The target is probable cold shock protein A.

Target sequence: MAQGTVKWFNAEKGFGFIAPEDGSADVFVHYSEIQGNGFRTLEENQRVEFEVGEGAKGPQAQQVHAL

Starting nanobody (VHH), numbered sequentially along the chain: QVQLVESGGGLVQAGDSLRLACAASGITNKPVVMGWFRQAPGKEREYIARISLRLGIPYYADSVKGRYTISRDNAKNTAYLQMNSLKPEDTANYYCAALVLPPPGSGRRNIDYWGQGTQVTVSS

Folding the sequences together gives this model.
Amino acid sequence: MAQGTVKWFNAEKGFGFIAPEDGSADVFVHYSEIQGNGFRTLEENQRVEFEVGEGAKGPQAQQVHAL
Amino acid sequence: QVQLVESGGGLVQAGDSLRLACAASGITNKPVVMGWFRQAPGKEREYIARISLRLGIPYYADSVKGRYTISRDNAKNTAYLQMNSLKPEDTANYYCAALVLPPPGSGRRNIDYWGQGTQVTVSS
Repeated sequence: MAQGTVKWFNAEKGFGFIAPEDGSADVFVHYSEIQGNGFRTLEENQRVEFEVGEGAKGPQAQQVHAL
Repeated sequence: QVQLVESGGGLVQAGDSLRLACAASGITNKPVVMGWFRQAPGKEREYIARISLRLGIPYYADSVKGRYTISRDNAKNTAYLQMNSLKPEDTANYYCAALVLPPPGSGRRNIDYWGQGTQVTVSS
């Protein structure tokens, strides 16, 4: 599990980017990977825990949990 | 504040269709997304579908893709869920939800509003 901070997330379109805490490249996040019982959204500067996996268009965040 | 009222639930037979409606009222800050969730007895709440009200972009959970269609009517502040080819495993309490974003720069959090639920029962 990696940690990072949400760089931005567009709730209308359902995606955004996470900046990993280790300074590696920003990671794409799709709303379907956000865990929880409510609307799957993230807030700017939200701390998150996630896995990096392969998506259709390159690396993306998986199993995203808000901290 | 926003109130959500679901309607259209009921008892149907397998293979039937139903259309759920969720009317939003009390709008001082417009919702940006409306969606549907369901909860069957003894199970956790399951996300089903959402739609952006301004853009009309729908998203579906894999469990209902191809059988359910979400739509909206912005003039009525209403989201609809068309459910086709219903199965007994679709039996659940269906909840409408709406997401409101705070004004930019306000420092406030996103607000979720939830309906009371409407029961859908599909008999074999």

All structures here are computed, and each outcome reflects how a predicted interface scores, not a measured affinity.

Candidate 1 makes two substitutions in the binder, R50K in CDR2 and L99Y in CDR3. The starting design, the first baseline, has no reliable pose, so the old contacts are unknown. The pair scores below the baseline and is dropped. Its pose is also uncertain, leaving no structural explanation.

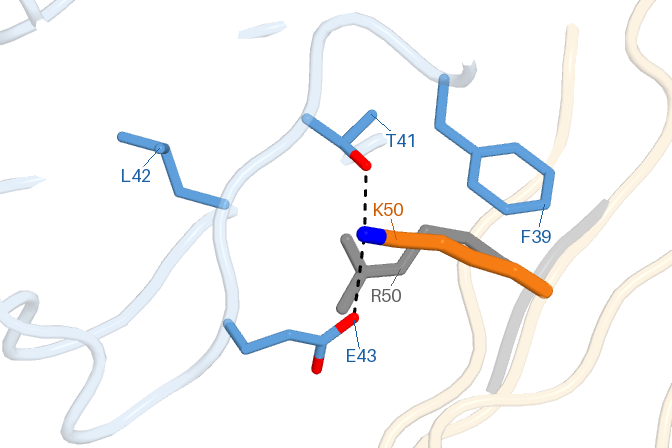
R50K near target F39, T41, L42 and E43, with the old binder laid onto the new pose (old side chain gray, new orange, target residues blue). The close-ups each come from a single predicted structure, whose polar contacts are dashed; a bond that most other predictions lack is treated as absent in the text.

Candidate 2 combines G35A in CDR1 with Y59N in CDR2, again with no known contacts beforehand. It scores about level with the baseline and is not kept. Adding a methyl group and trading a ring for a small amide leave the binder's placement unresolved.

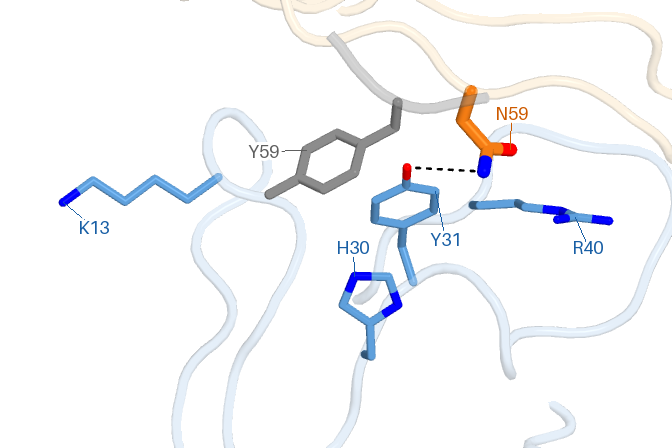
Y59N with target K13, H30, Y31 and R40.

Candidate 3 enlarges two CDR2 residues of unknown contacts through S52Q and L55Y. Predicted binding is essentially unchanged, and the baseline stays. The longer amide and the aromatic ring yield no dependable pose.

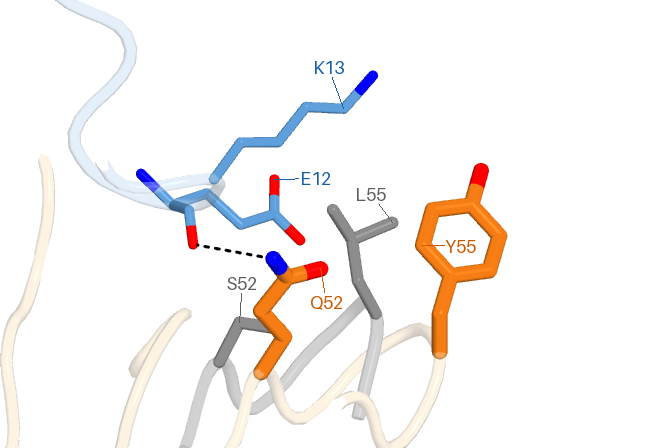
S52Q and L55Y beside target E12 and K13.

Candidate 4 introduces P31R in CDR1 and Y59D in CDR2, where neither old residue has an assignable partner. The pair is predicted to stabilize the complex greatly and becomes the baseline. A defined pose emerges: binder R31 forms a salt bridge with target E12, while binder D59 forms one with target R40 and both hydrogen-bonds to and rests against the target's helical Y31. Matching opposite charges at two sites probably fixes the orientation, though neither substitution is tested alone.

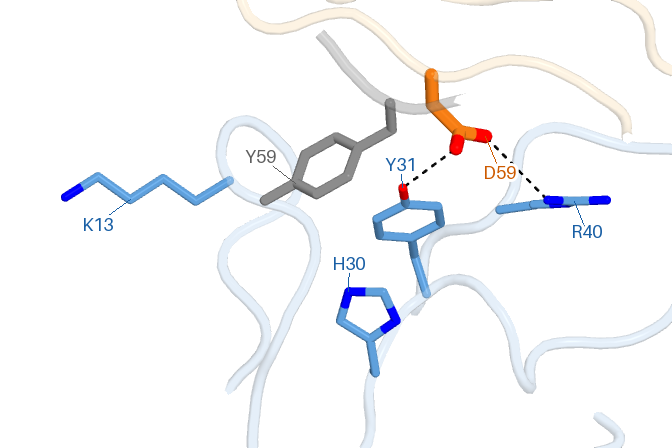
Y59D with target K13, H30, Y31 and R40.

Candidate 5 pairs R31L with G105N in CDR3. In the baseline, R31 bridges to target E12 and G105 makes a backbone hydrogen bond to target E44. The candidate scores far below the baseline and is discarded. It can no longer be placed reliably. Leucine cannot pair with a carboxylate, and asparagine may disfavor a backbone shape that glycine allows; either could contribute.

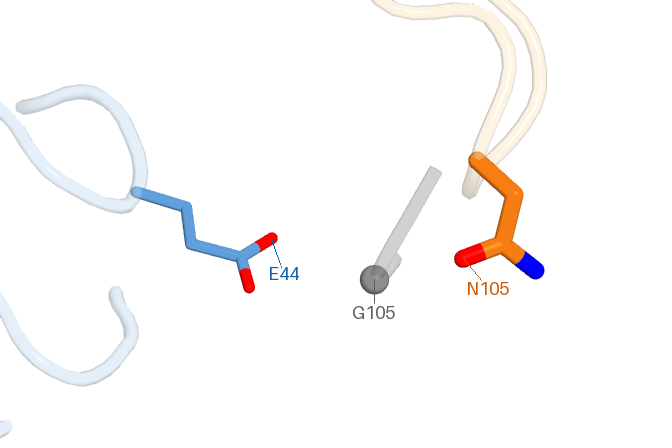
G105N near target E44, with the variant laid onto the earlier design's pose.

Candidate 6 makes R31H alone, replacing the arginine paired with target E12. There is little predicted difference, so R31 stays. H31 hydrogen-bonds to E12, while binder N110 loses its backbone hydrogen bond to target E43. A polar partner for E12 appears able to stand in for the salt bridge.

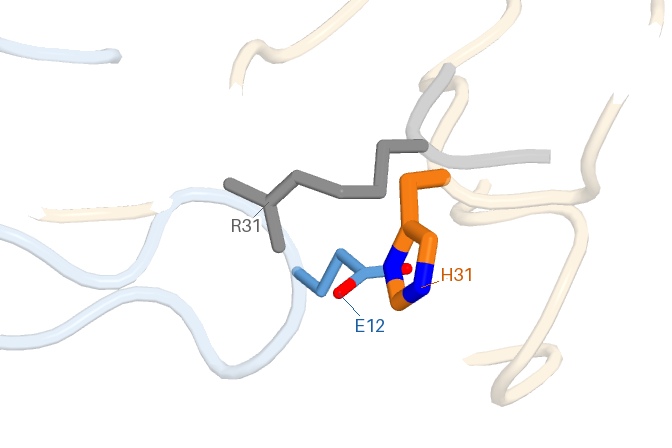
R31H beside target E12.

Candidate 7 carries S52H in CDR2 and N110R in CDR3. S52 lies against target E12, and N110 touches target E43 and makes a backbone hydrogen bond to it. Together they are predicted to destabilize the complex severely, and neither is kept. No trustworthy pose remains. Although both new residues could complement a glutamate, their bulk may not fit here.

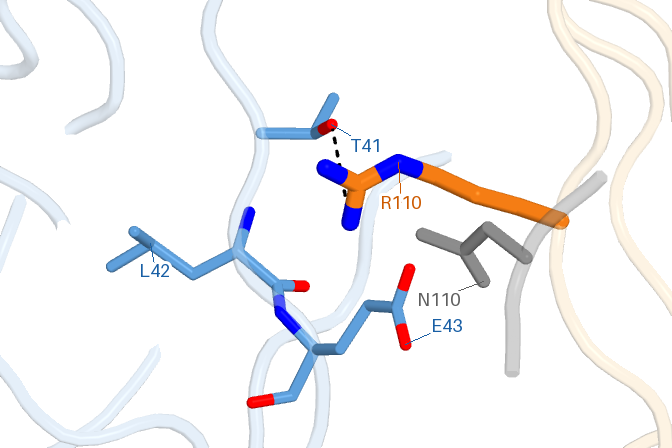
N110R with target T41, L42 and E43.

Candidate 8 alters CDR2 with R50V and L55K. R50 hydrogen-bonds to the backbone of target A11 and E12 and leans on target F39; L55 contacts target E12 and K13. The pair is predicted to diminish binding and is set aside. V50 retains only F39, and K55 still touches E12 but puts a positive charge near K13. Binder R45, S52 and D112 gain contacts, yet the salt bridges of R31 and D59 disappear, as does I57's contact with K13. Charge repulsion may shift the interface, although valine's part is not isolated.

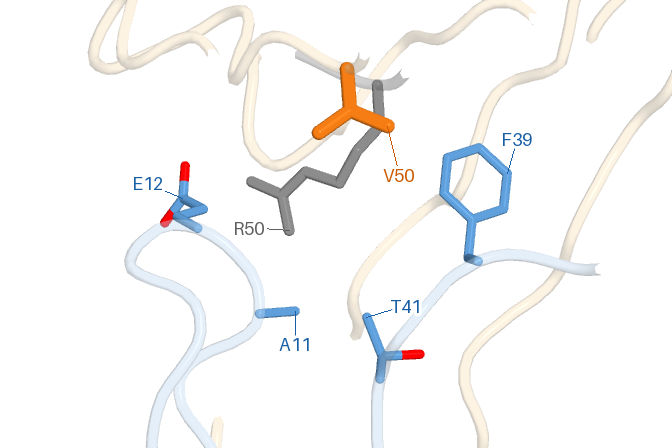
R50V with target A11, E12, F39 and T41.

Candidate 9 is A98L, at a CDR3 residue that only grazes target F39. It scores on a par with the baseline, which stands. Leucine makes no more contact than alanine, suggesting that this side chain is poorly placed to reach the ring.

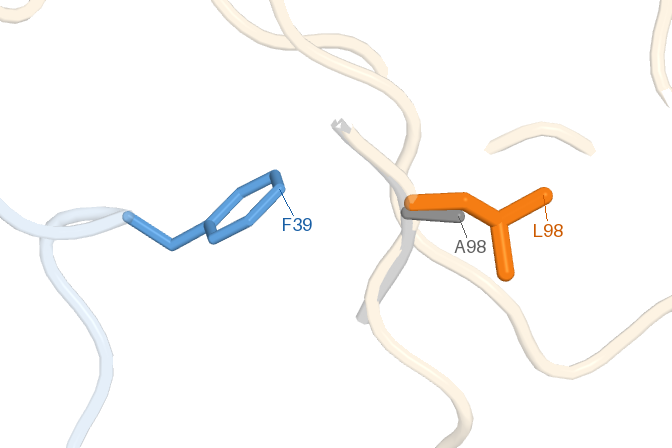
A98L near target F39.

Candidate 10 combines V33I in CDR1 with L55I in CDR2. V33 sits against target F39, and L55 against target E12 and K13. This candidate scores above the baseline and replaces it. I33 reaches target A11 as well as F39, while I55 keeps only E12. The extra carbon at position 33 plausibly improves nonpolar packing, but the gain belongs to the pair.

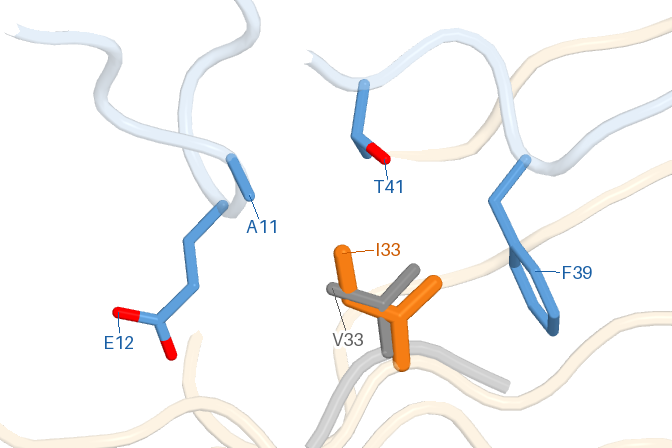
V33I with target A11, E12, F39 and T41.

Candidate 11 brings R31T and N110V, changing the salt-bridge partner of target E12 and the residue with a backbone hydrogen bond to target E43. It falls below the baseline and is dropped. T31 and V110 still touch their respective glutamates, but without those polar bonds. Binder R109 also loses its salt bridge to E43, and L101 its contact with E12. Packing alone seems a poor replacement for polar pairing with these acids.

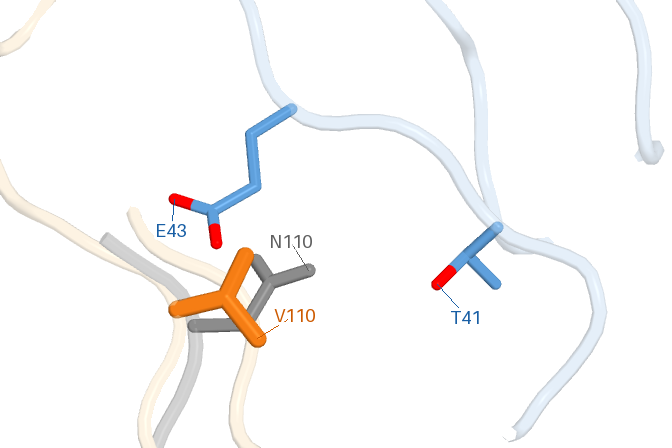
N110V beside target T41 and E43.

Candidate 12 is I57S in CDR2, where isoleucine brushes target E12 and K13. Predicted binding holds steady, and the substitution is not adopted. Serine keeps a faint contact with E12, so the larger side chain probably contributes little.

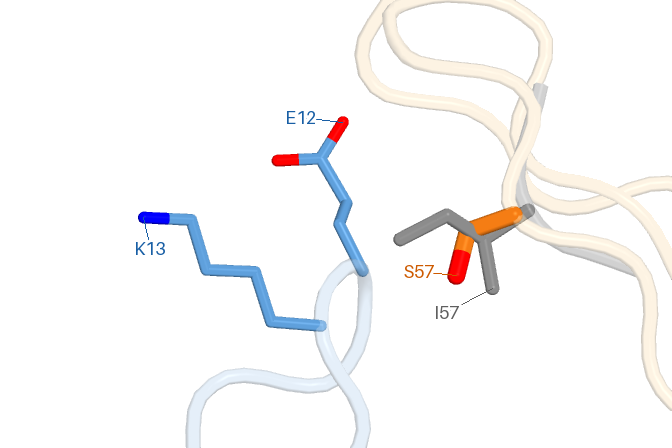
I57S near target E12 and K13.

Candidate 13 joins D59S with A97F in CDR3. D59 engages target Y31 and R40, and A97 sits against target F39. The prediction is for sharply diminished binding, so both old residues stay. The pose becomes uncertain. Serine cannot supply the charge that pairs with R40, and phenylalanine may crowd F39, but the two effects cannot be separated.

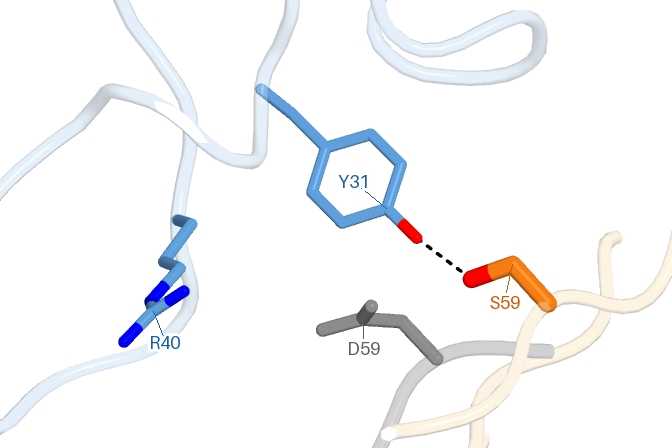
D59S with target Y31 and R40.

Candidate 14 repeats I57S, now with D112V in CDR3. I57 lightly touches target E12 and K13, while D112 has no consistent partner. The combination is predicted to boost binding, and both substitutions enter the baseline. S57 grazes E12, V112 grazes target F39, and binder N110 loses its backbone hydrogen bond to target E43. Since I57S alone is neutral, D112V appears to make the difference, by itself or together with S57. Removing a charge near F39 may help, though such slight contacts explain little.

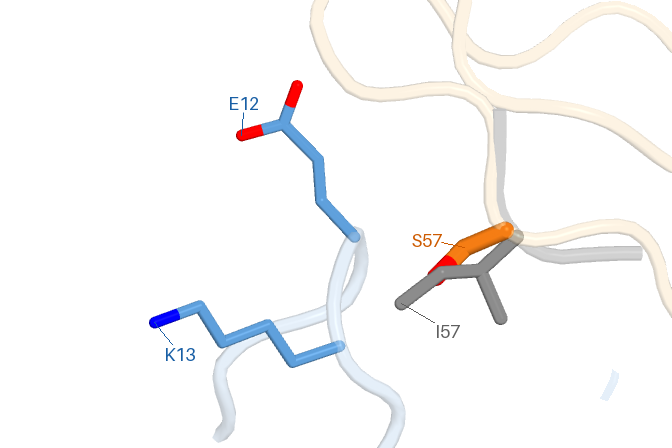
I57S, one of the two substitutions, near target E12 and K13.

Candidate 15 adds two aromatic rings, K30Y in CDR1 and L101F in CDR3. K30 just reaches target E12, and L101 lies against target A11 and E12. The result scores far below the baseline and is rejected. Y30 has no persistent contact, and F101 holds only A11. Binder R50 trades its hydrogen bond to the E12 backbone for one to the target F39 backbone, and V112 settles against F39. A looser hold around E12 may account for the drop.

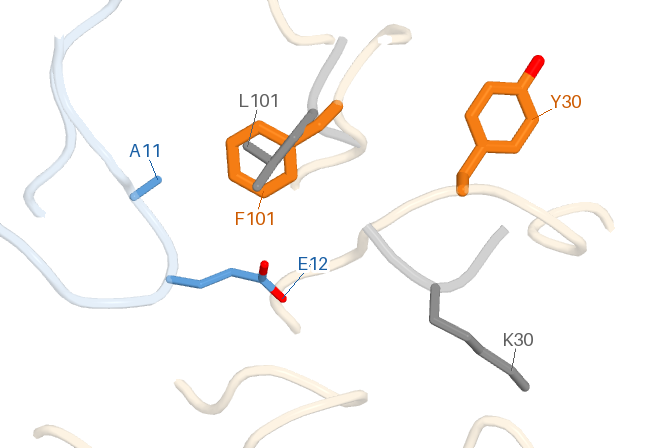
L101F and K30Y with target A11 and E12.

Candidate 16 makes R50S, shortening the side chain that touches target F39 and hydrogen-bonds to the backbone of target A11 and E12. It is predicted to stabilize the complex and is carried forward. S50 keeps the F39 contact without those hydrogen bonds, so no added contact explains the gain. Burying a long, charged arginine may cost more than its bonds return. Valine also removes that charge in candidate 8, but it is branched and nonpolar, and comes with L55K.

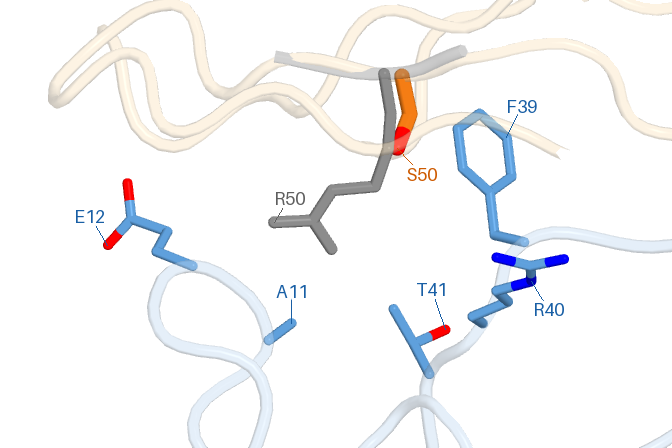
R50S with target A11, E12, F39, R40 and T41.

Candidate 17, S52G, removes a side chain that touches and hydrogen-bonds to target E12. The candidate roughly ties with the baseline, and S52 remains. Glycine makes no lasting contact. The bond seems dispensable, perhaps because other binder residues also engage E12.

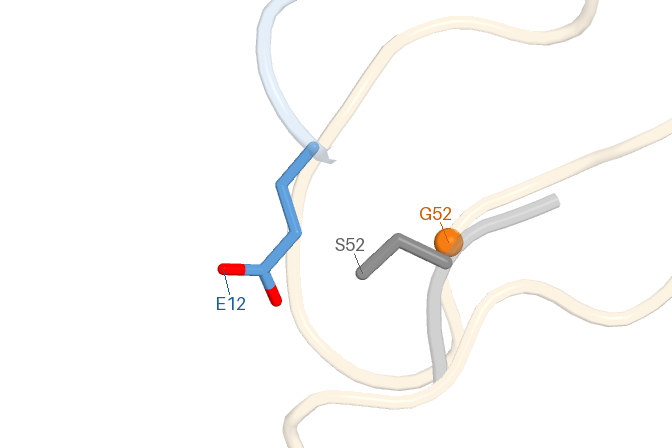
S52G beside target E12.

Candidate 18 is L99F in CDR3, where leucine rests on target F39 and T41. A large destabilization of the complex is predicted, and L99 is retained. F99 touches the same two residues, but binder G105 loses its backbone hydrogen bond to target E44, and binder R109 leaves target E43. The larger, rigid ring probably displaces the rest of CDR3.

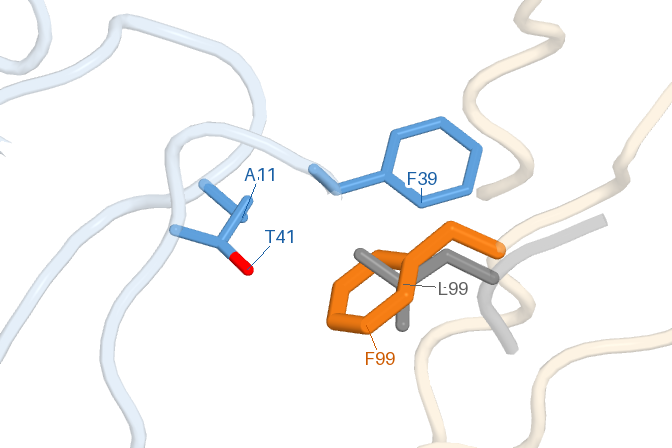
L99F with target A11, F39 and T41.

The best design is candidate 16, which carries P31R, V33I, R50S, L55I, I57S, Y59D and D112V. It scores far above the start and has a confidently predicted interface.

Final sequence: QVQLVESGGGLVQAGDSLRLACAASGITNKRVIMGWFRQAPGKEREYIASISLRIGSPDYADSVKGRYTISRDNAKNTAYLQMNSLKPEDTANYYCAALVLPPPGSGRRNIVYWGQGTQVTVSS

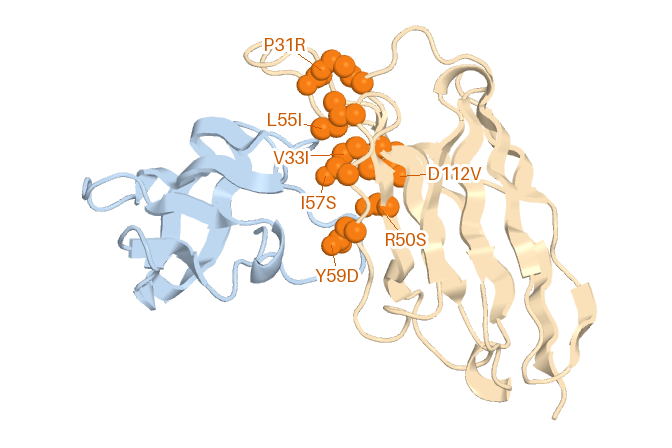
The whole final complex, with the target pale blue, the binder pale orange and the side chains that differ from the start as orange spheres.

The predictions favor a close, mostly nonpolar fit around target F39, flanked by polar contacts. Binder I33, S50, A97, L99 and framework F37 surround that ring. Serine is preferred to arginine at position 50, and leucine to phenylalanine at 99, each shown by a single substitution. Support for isoleucine at 33 and valine at 112 comes from pairs.

On one flank, the predictions favor aspartate at binder position 59, facing target Y31 and R40. Framework Y47 and Y60 also contact R40, and binder E44 hydrogen-bonds to target N37. Target E12 takes a salt bridge from binder R54 and contacts from S52, I55 and L101. Arginine or histidine suits binder position 31, although R31 is not among the final model's main contacts. In CDR3, G105, R109 and N110 meet target E43 and E44, partly through backbone hydrogen bonds, which argues for keeping the glycine and asparagine.

The changes to avoid, inferred largely from paired substitutions, are aromatic bulk at binder positions 97, 99 and 101, a positive charge at 55 beside target K13, and replacements at 31, 59 or 110 that give up polar bonds to the target's charged residues.